Client: My target is a bacterial Apea-like HEPN domain-containing protein: MKGSSFDSCRYCFPAIIMFCTAFESYLNETIEFSRTLAIKQDTNNKESILKRIDDIKKAKEIKDKIKLFYKGYDSEDVGIDTNGSTYQNLIALFRLRNEIIHYSPDMTAGNKWPIRTKEAFFKSNPKIKENTTWTTTFGAVSVAKWAHDTTIAAIRLFAKISGSQDPFGEETPYPWHW

My starting design is a 73-residue minibinder: MSRFFPVWKVAFYLAAGLRNLDSIERFLERLKKADDREEIRRVLREEFGVDVGEDVYEGFRDIVRLLRKEERR

A model of the two together, with the target as the first chain:
């Protein structure tokens, strides 16, 4: 019944999972729209587009799926900058989600920090302070807000790279209210 | 129906307001008890009036597993 650990399991960690789910859903809806359009228009590059979509869907690691997703279908497309903060935060977000999913309350005191998630997270978020354990560090409202902002940035970047309209528009999305 | 309301926005906006849901405790309790895909879909339809695709379902199934782990403590 204590606040931080109980609150993190009830709100912060579910929210982090849901932001990852939102990005995965965005990716899948986007590639299905592309598949439908390629079939309907029957363009010369239809088979190349369908092959790329299949490769995206078959990717086993989220980092590879993300890189393929942002690359687009034009051979001149550059894709996402893997050294950029948007990519690094997005990868850290998905690694954090995986740690949350595999979290065991019985093993919390003995669990090692997921080093790559820790380093990427704090590099991108220098204002967030490290606590005693990874669960108390990442089970904070500020981390749920970071996941929110990371998801927005990732989706906006894809819209920019692909020439799509920003799905959040010029106005601030629904205000974060925790 | 799916043209006007992208399923990814459902997950995004629920996450952005999760703590402020009036029925958050009821929602989480119902979600924790869901045993399969159809029960999760029913909870989302009844609580929020939305249908979800396979990938959004997967995210909620992960949340169910998380909530059940915490109950075992």
């Amino acid at each position: 019944m204590k606040g931080s650990s109980f609150d993190s399991c009830r709100y912060c960690f579910p929210a982090i999972i849901m932001f990852c789910t939102a990005f995965e859903s965005y990716l899948n809806e986007t590639i299905e729209f592309s598949r439908t359009l390629a079939i309907k228009q029957d363009t010369n590059n239809k088979e190349s587009i369908l092959k790329r979509i299949d490769d995206i869907k078959k990717a086993k690691e989220i980092k590879d799926k993300i890189k393929l997703f942002y690359k687009g279908y034009d051979s001149e497309d550059v894709g996402i900058d893997t050294n950029g903060s948007t990519y690094q935060n997005l990868i850290a977000l998905f690694r954090l989600r995986n740690e949350i999913i595999h979290y065991s309350p019985d093993m919390t005191a003995g669990n090692k920090w997921p080093i790559r998630t820790k380093e990427a997270f704090f590099k991108s978020n220098p204002k967030i302070k490290e606590n005693t354990t990874w669960t108390t560090t990442f089970g904070a409202v500020s981390v749920a807000k970071w996941a929110h902002d990371t998801t927005i940035a990732a989706i906006r970047l894809f819209a920019k790279i692909s020439g799509s309209q920003d799905p959040f528009g010029e106005e601030t999305p629904y205000p974060w209210h925790w | 129906m799916s043209r006007f309301f992208p399923v990814w926005k459902v997950a995004f906006y629920l996450a952005a307001g999760l703590r402020n849901l009036d029925s958050i405790e009821r929602f989480l309790e119902r979600l924790k008890k869901a045993d399969d895909r159809e029960e999760i879909r029913r909870v989302l339809r009844e609580e929020f009036g939305v249908d979800v695709g396979e990938d959004v379902y997967e995210g909620f199934r992960d949340i169910v597993r998380l909530l059940r782990k915490e109950e075992r403590r």

How does it sit?

Consultant: Nothing here has been made or tested, so every structure and binding effect is a prediction. The binder's helix 1 lays W8, F12, A15 and L18 along a largely hydrophobic stretch of the target that includes M18, F19, Y26 and F168. Helix 2 reaches the target's R10 and Y11, while helix 4 runs across its P14, I17, I100 and I101.

Client: What about W8Y/N20S? W8 nestles among the target's A22, S25, Y26, I155, P167 and F168, and N20 hydrogen-bonds to the backbone of its H177.

Consultant: The pair is predicted to diminish binding sharply, and the model cannot place the binder reliably. Tyrosine may underfill the tryptophan's site, or serine may fall short of H177; this design cannot separate the two.

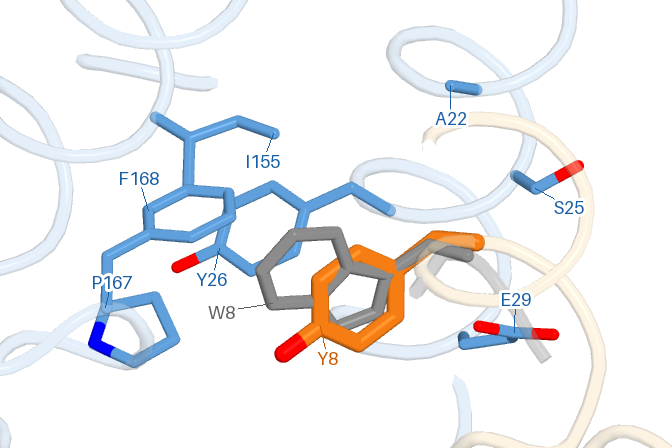
W8Y amid target residues including Y26, I155 and F168, with the old side chain gray, the new one orange and the target's residues blue. Here and below, any dashes link polar atoms that lie close in one sampled model; the text goes by what most predictions agree on, which may be fewer bonds.

Client: And G59H, in helix 4? The glycine just grazes the target's I17 and T21.

Consultant: That design is far inferior by the score, with no dependable placement. Glycine probably lets the helix lie close to the target, leaving no room for a ring.

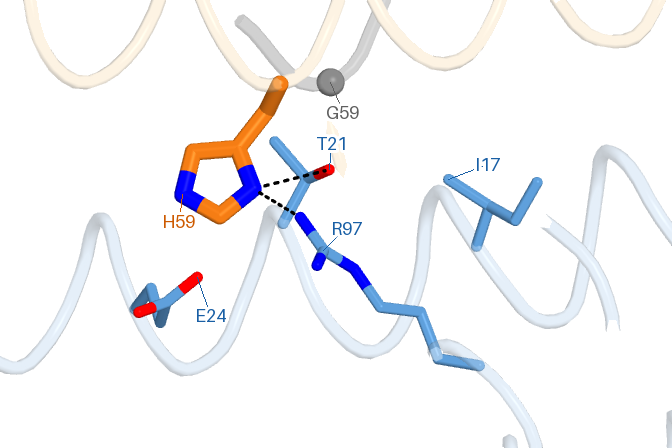
G59H beside the target's I17, T21, E24 and R97.

Client: L28 in helix 2 leans on the target's R10 and Y11. What does L28I do?

Consultant: It is predicted to diminish binding. Isoleucine keeps no consistent contact, and although the binder's W8 gains the target's E29, it loses A22, and the bond to H177 goes too. Branching nearer the backbone may cost the reach that leucine supplies.

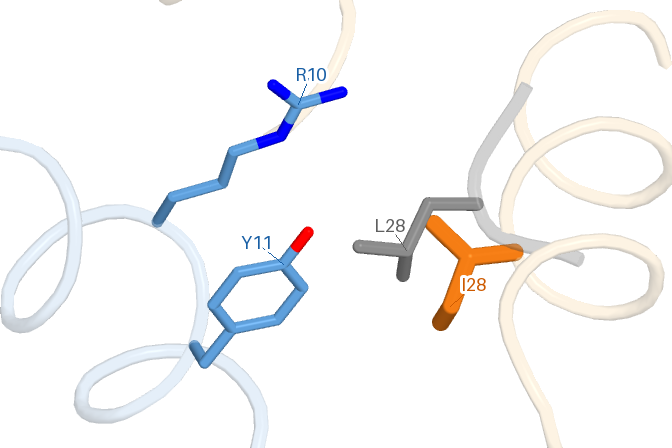
L28I with the target's R10 and Y11.

Client: How about K9E/A15P? K9 bonds to the target's P167 backbone. The binder's A15 touches the target's A15, M18 and F19, and its backbone bonds to W178.

Consultant: By the score this is much inferior, and the pose becomes uncertain. Glutamate cannot donate lysine's hydrogen bond, and proline tends to break a helix, so either could be responsible.

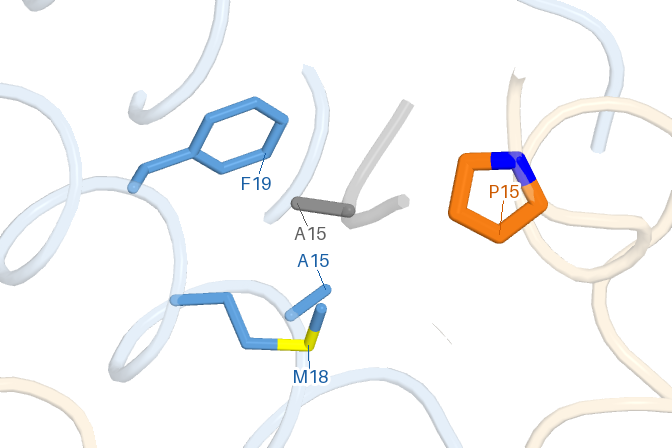
A15P, laid onto the earlier design's pose, with the target's A15, M18 and F19.

Client: E25 makes a salt bridge with the target's R10 and a hydrogen bond to Y11. What happens with E25V?

Consultant: Predicted binding is greatly diminished, and no trustworthy pose emerges. Valine's side chain can make neither interaction, which suggests that this polar link helps anchor helix 2.

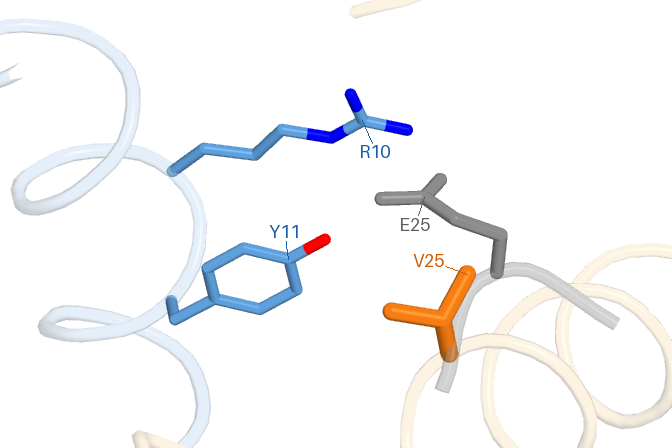
E25V near the target's R10 and Y11.

Client: A16 in helix 1 bonds through its backbone to the target's W178. What about A16K?

Consultant: It is inferior by the score, and its placement is unclear. A long, positively charged side chain may sit poorly by the target's H148 and W176, though no contacts confirm that.

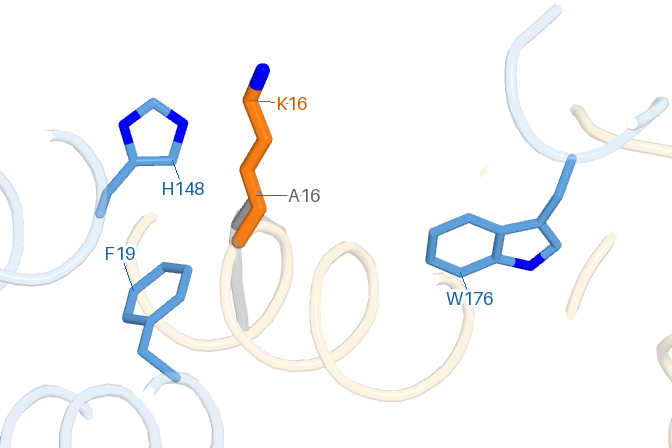
A16K with the target's F19, H148 and W176.

Client: Suppose L28, against the target's R10 and Y11, gets the swap L28E.

Consultant: That is expected to diminish binding, and it leaves the pose unsettled. A nearby arginine does not guarantee a useful salt bridge. Since isoleucine also falls short, the site seems to favor leucine's particular hydrophobic shape.

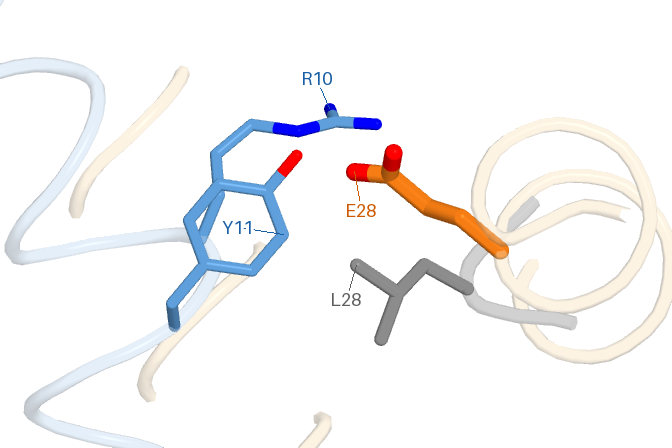
L28E, laid onto the earlier design's pose, by the target's R10 and Y11.

Client: What of P6Y/Y13I? P6, in a loop, brushes the target's E29, and Y13 rests against its Y174.

Consultant: Together they are far inferior by the score, with no reliable docking. Losing proline may loosen the approach to helix 1, or isoleucine may forfeit an aromatic contact. Neither swap is isolated.

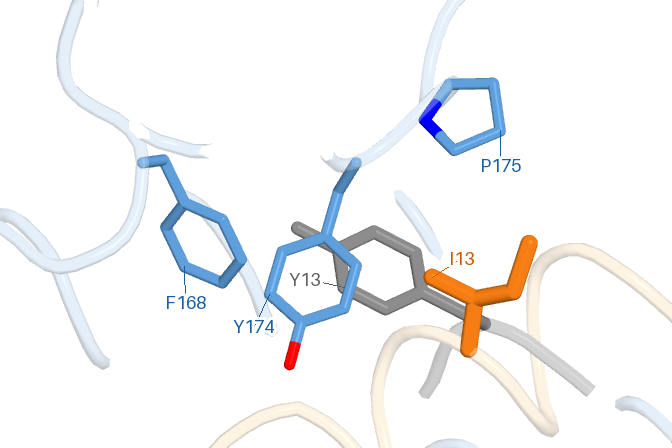
Y13I near the target's F168, Y174 and P175.

Client: N20 both touches the target's H177 and bonds to its backbone. How does N20T fare?

Consultant: The prediction is diminished binding. Threonine makes no lasting contact. The binder's Y13 picks up the target's W176, but its L18 and R19 lose Y11, and its W8 loses A22. Asparagine's amide may have the length and geometry that suit the end of this helix.

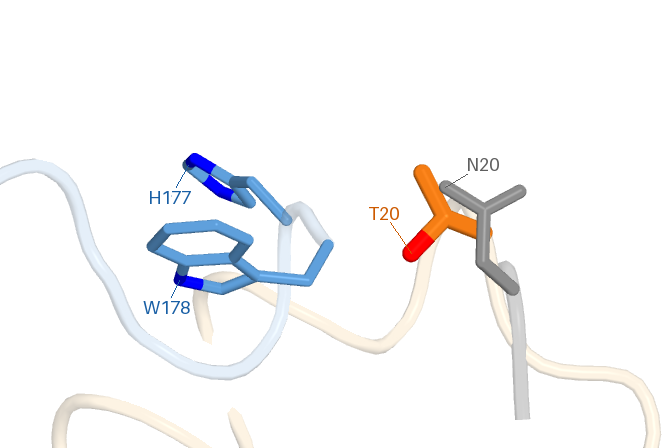
N20T beside the target's H177 and W178.

Client: K69 in helix 4 bonds to the backbones of the target's I101 and Y103. What about K69R?

Consultant: This swap is predicted to boost binding, making it the best design so far. Arginine keeps both bonds, adds one to the I100 backbone, and lies against Y103 and P105. Its broad guanidinium group can probably serve more backbone carbonyls at once than lysine's single amine.

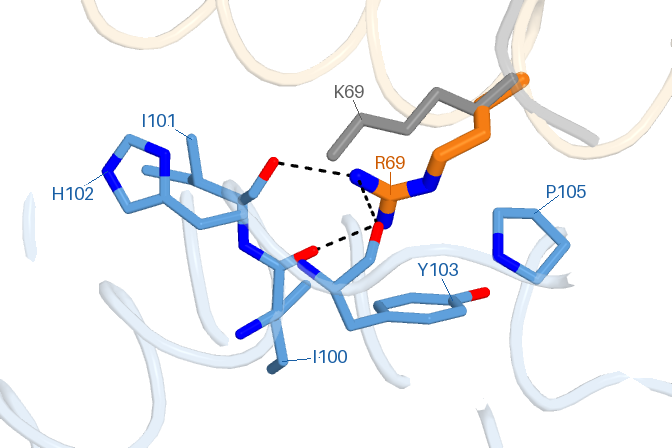
K69R with the target's I100, I101, H102, Y103 and P105.

Client: Building on that, what about N20Q/R69L? N20 bonds to the target's H177, and R69 to its I100, I101 and Y103.

Consultant: That is much inferior to the best design so far by the score, and the pose is doubtful. Leucine cannot make arginine's side-chain bonds, and glutamine may overshoot H177, but their shares are unknown. R69 stays.

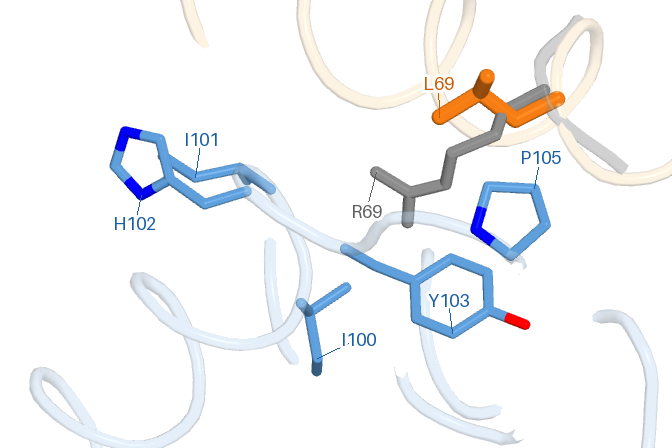
R69L by the target's I100, I101, Y103 and P105.

Client: And A11V/A16E? A11 touches the target's A22, while A16 touches F19 and bonds through its backbone to W178.

Consultant: The pair is superior by the score, so both swaps join K69R in the best design so far. V11 reaches the target's M18 and T21 as well as A22. E16 lies against H148 and hydrogen-bonds to it, keeping the W178 bond. The binder's F5 gains P173, though its A15 and L18 lose contacts with W178. Valine plausibly fills spare room, and glutamate may suit the histidine better than lysine does, but neither can take the credit alone.

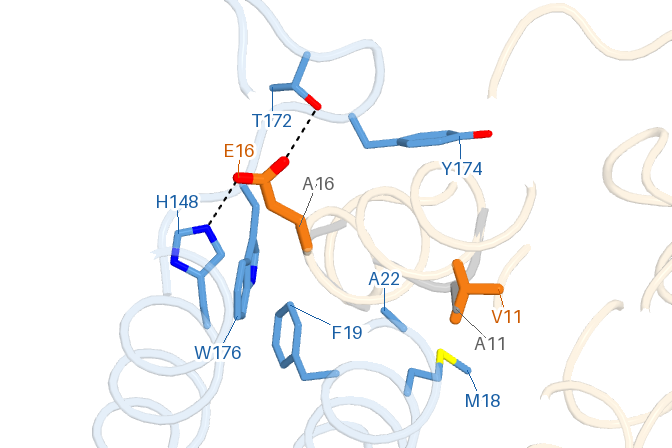
A11V/A16E among target residues including M18, F19, A22 and H148.

Client: F27 in helix 2 only skims the target's M18. What does F27Y do?

Consultant: It is predicted to diminish binding severely. Tyrosine holds no regular target contact, the binder's V11 loses M18, and its R19 loses W178. Those small changes hardly explain the drop; perhaps the hydroxyl disturbs the binder's own packing.

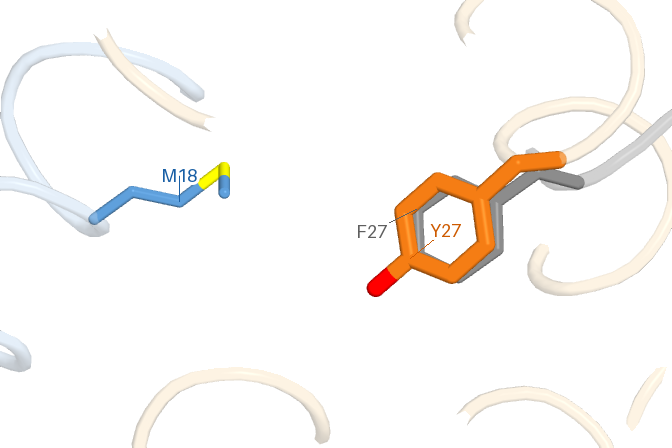
F27Y near the target's M18.

Client: L21, in a binder loop, has no persistent contact with the target. What about L21E?

Consultant: Predicted binding gets a boost, and the swap is carried into the best design so far. Glutamate settles against the target's W176 and hydrogen-bonds to it. The likely benefit is that an idle hydrophobic side chain becomes a polar one with a partner.

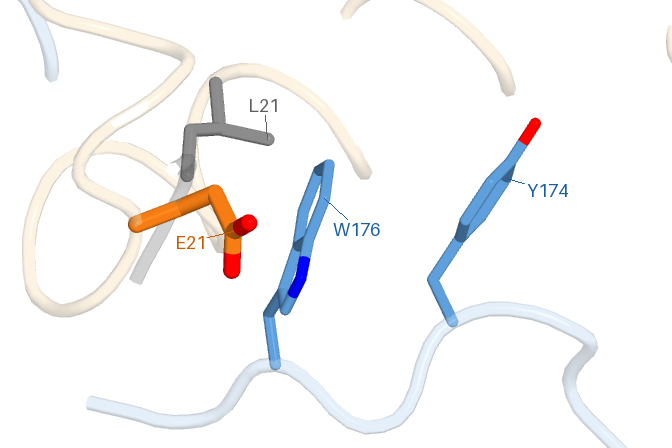
L21E with the target's Y174 and W176.

Client: How about A15E/I63P? The binder's A15 meets the target's M18 and F19 and bonds to W178, while I63 covers its P14, I17 and M18.

Consultant: The score rates this far inferior, and the binder has no convincing position. One swap puts charge in a snug hydrophobic spot, and the other puts proline inside helix 4. Either might be enough.

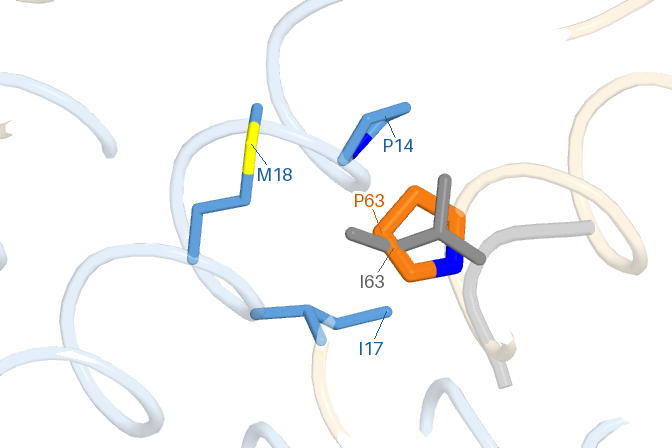
I63P beside the target's P14, I17 and M18.

Client: R73, at the binder's tip, makes only glancing contact with the target's P105. And R73H?

Consultant: Predicted binding is essentially unchanged, so the best design so far keeps R73. Histidine finds no stable partner, and this position probably contributes little with either residue.

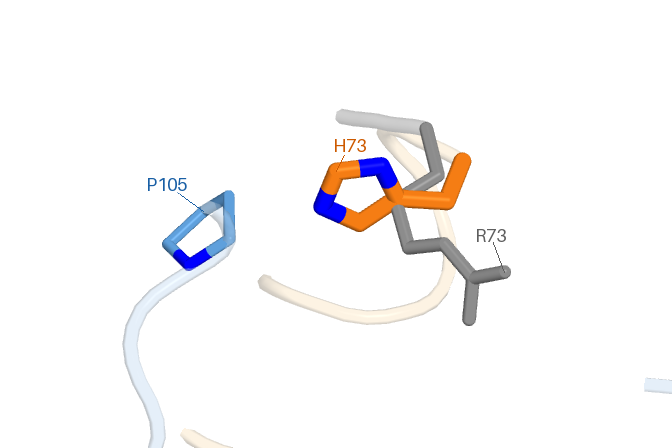
R73H near the target's P105.

Client: L66 in helix 4 sits against the target's F13, P14 and I100. What about L66V?

Consultant: It is about level by the score, and L66 stays. Valine keeps the target's P14 and trades F13 and I100 for I17, while the binder's L67 takes over a P14 contact from I63. The patch seems able to accommodate a smaller hydrophobic residue by redistributing contacts.

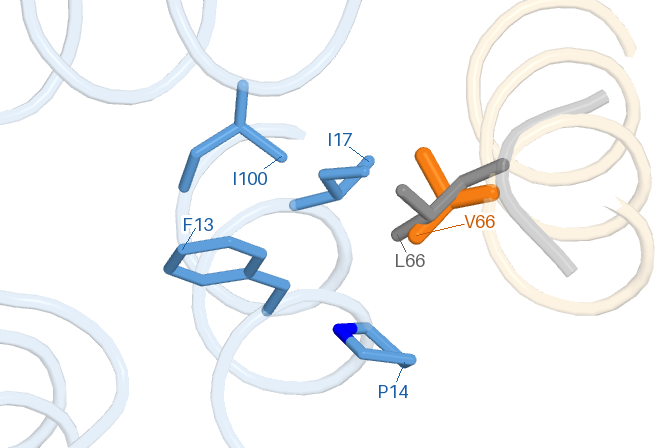
L66V with the target's F13, P14, I17 and I100.

Client: Which design is best overall?

Consultant: The one carrying A11V/A16E/L21E/K69R. It is far superior to the start by the score, and its interface is predicted with confidence.

Its sequence is: MSRFFPVWKVVFYLAEGLRNEDSIERFLERLKKADDREEIRRVLREEFGVDVGEDVYEGFRDIVRLLRREERR

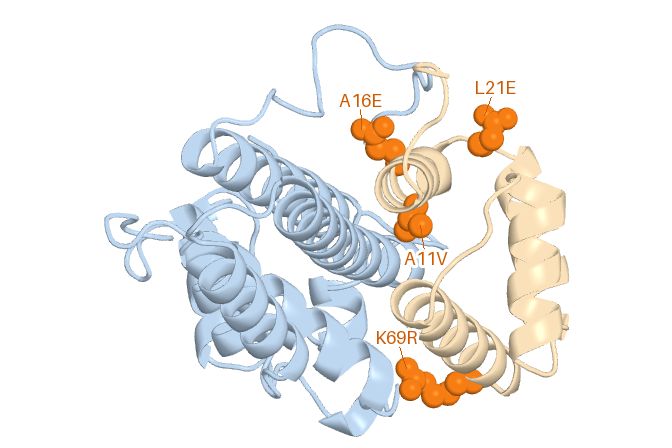
The whole final complex, with the target pale blue, the binder pale orange and the side chains that differ from the start as orange spheres.

Client: So what does this target want from a binder?

Consultant: The predictions favor a hydrophobic center edged with well-placed polar groups. On the binder's helix 1, that means large aromatics at W8 and F12, a small A15, and V11 and L18 against the target's M18. On helix 4, I63 and L66 cover the patch around the target's P14, with valine tolerated at 66.

Around the edge, they favor arginine at binder position 69 for the target's backbone at I100, I101 and Y103, and glutamates at 21 for W176 and 25 for R10. Glutamate at 16, facing H148, is supported only in company with V11.

They also favor keeping the binder's G59, F27, L28 and N20, although only L28 of these holds a steady contact in the final model. The things to avoid are bulk at 59, a hydroxyl at 27, isoleucine or glutamate at 28, threonine at 20, lysine at 16 and valine at 25. Proline within the contacting helices also looks unfavorable, though it appears only in paired swaps.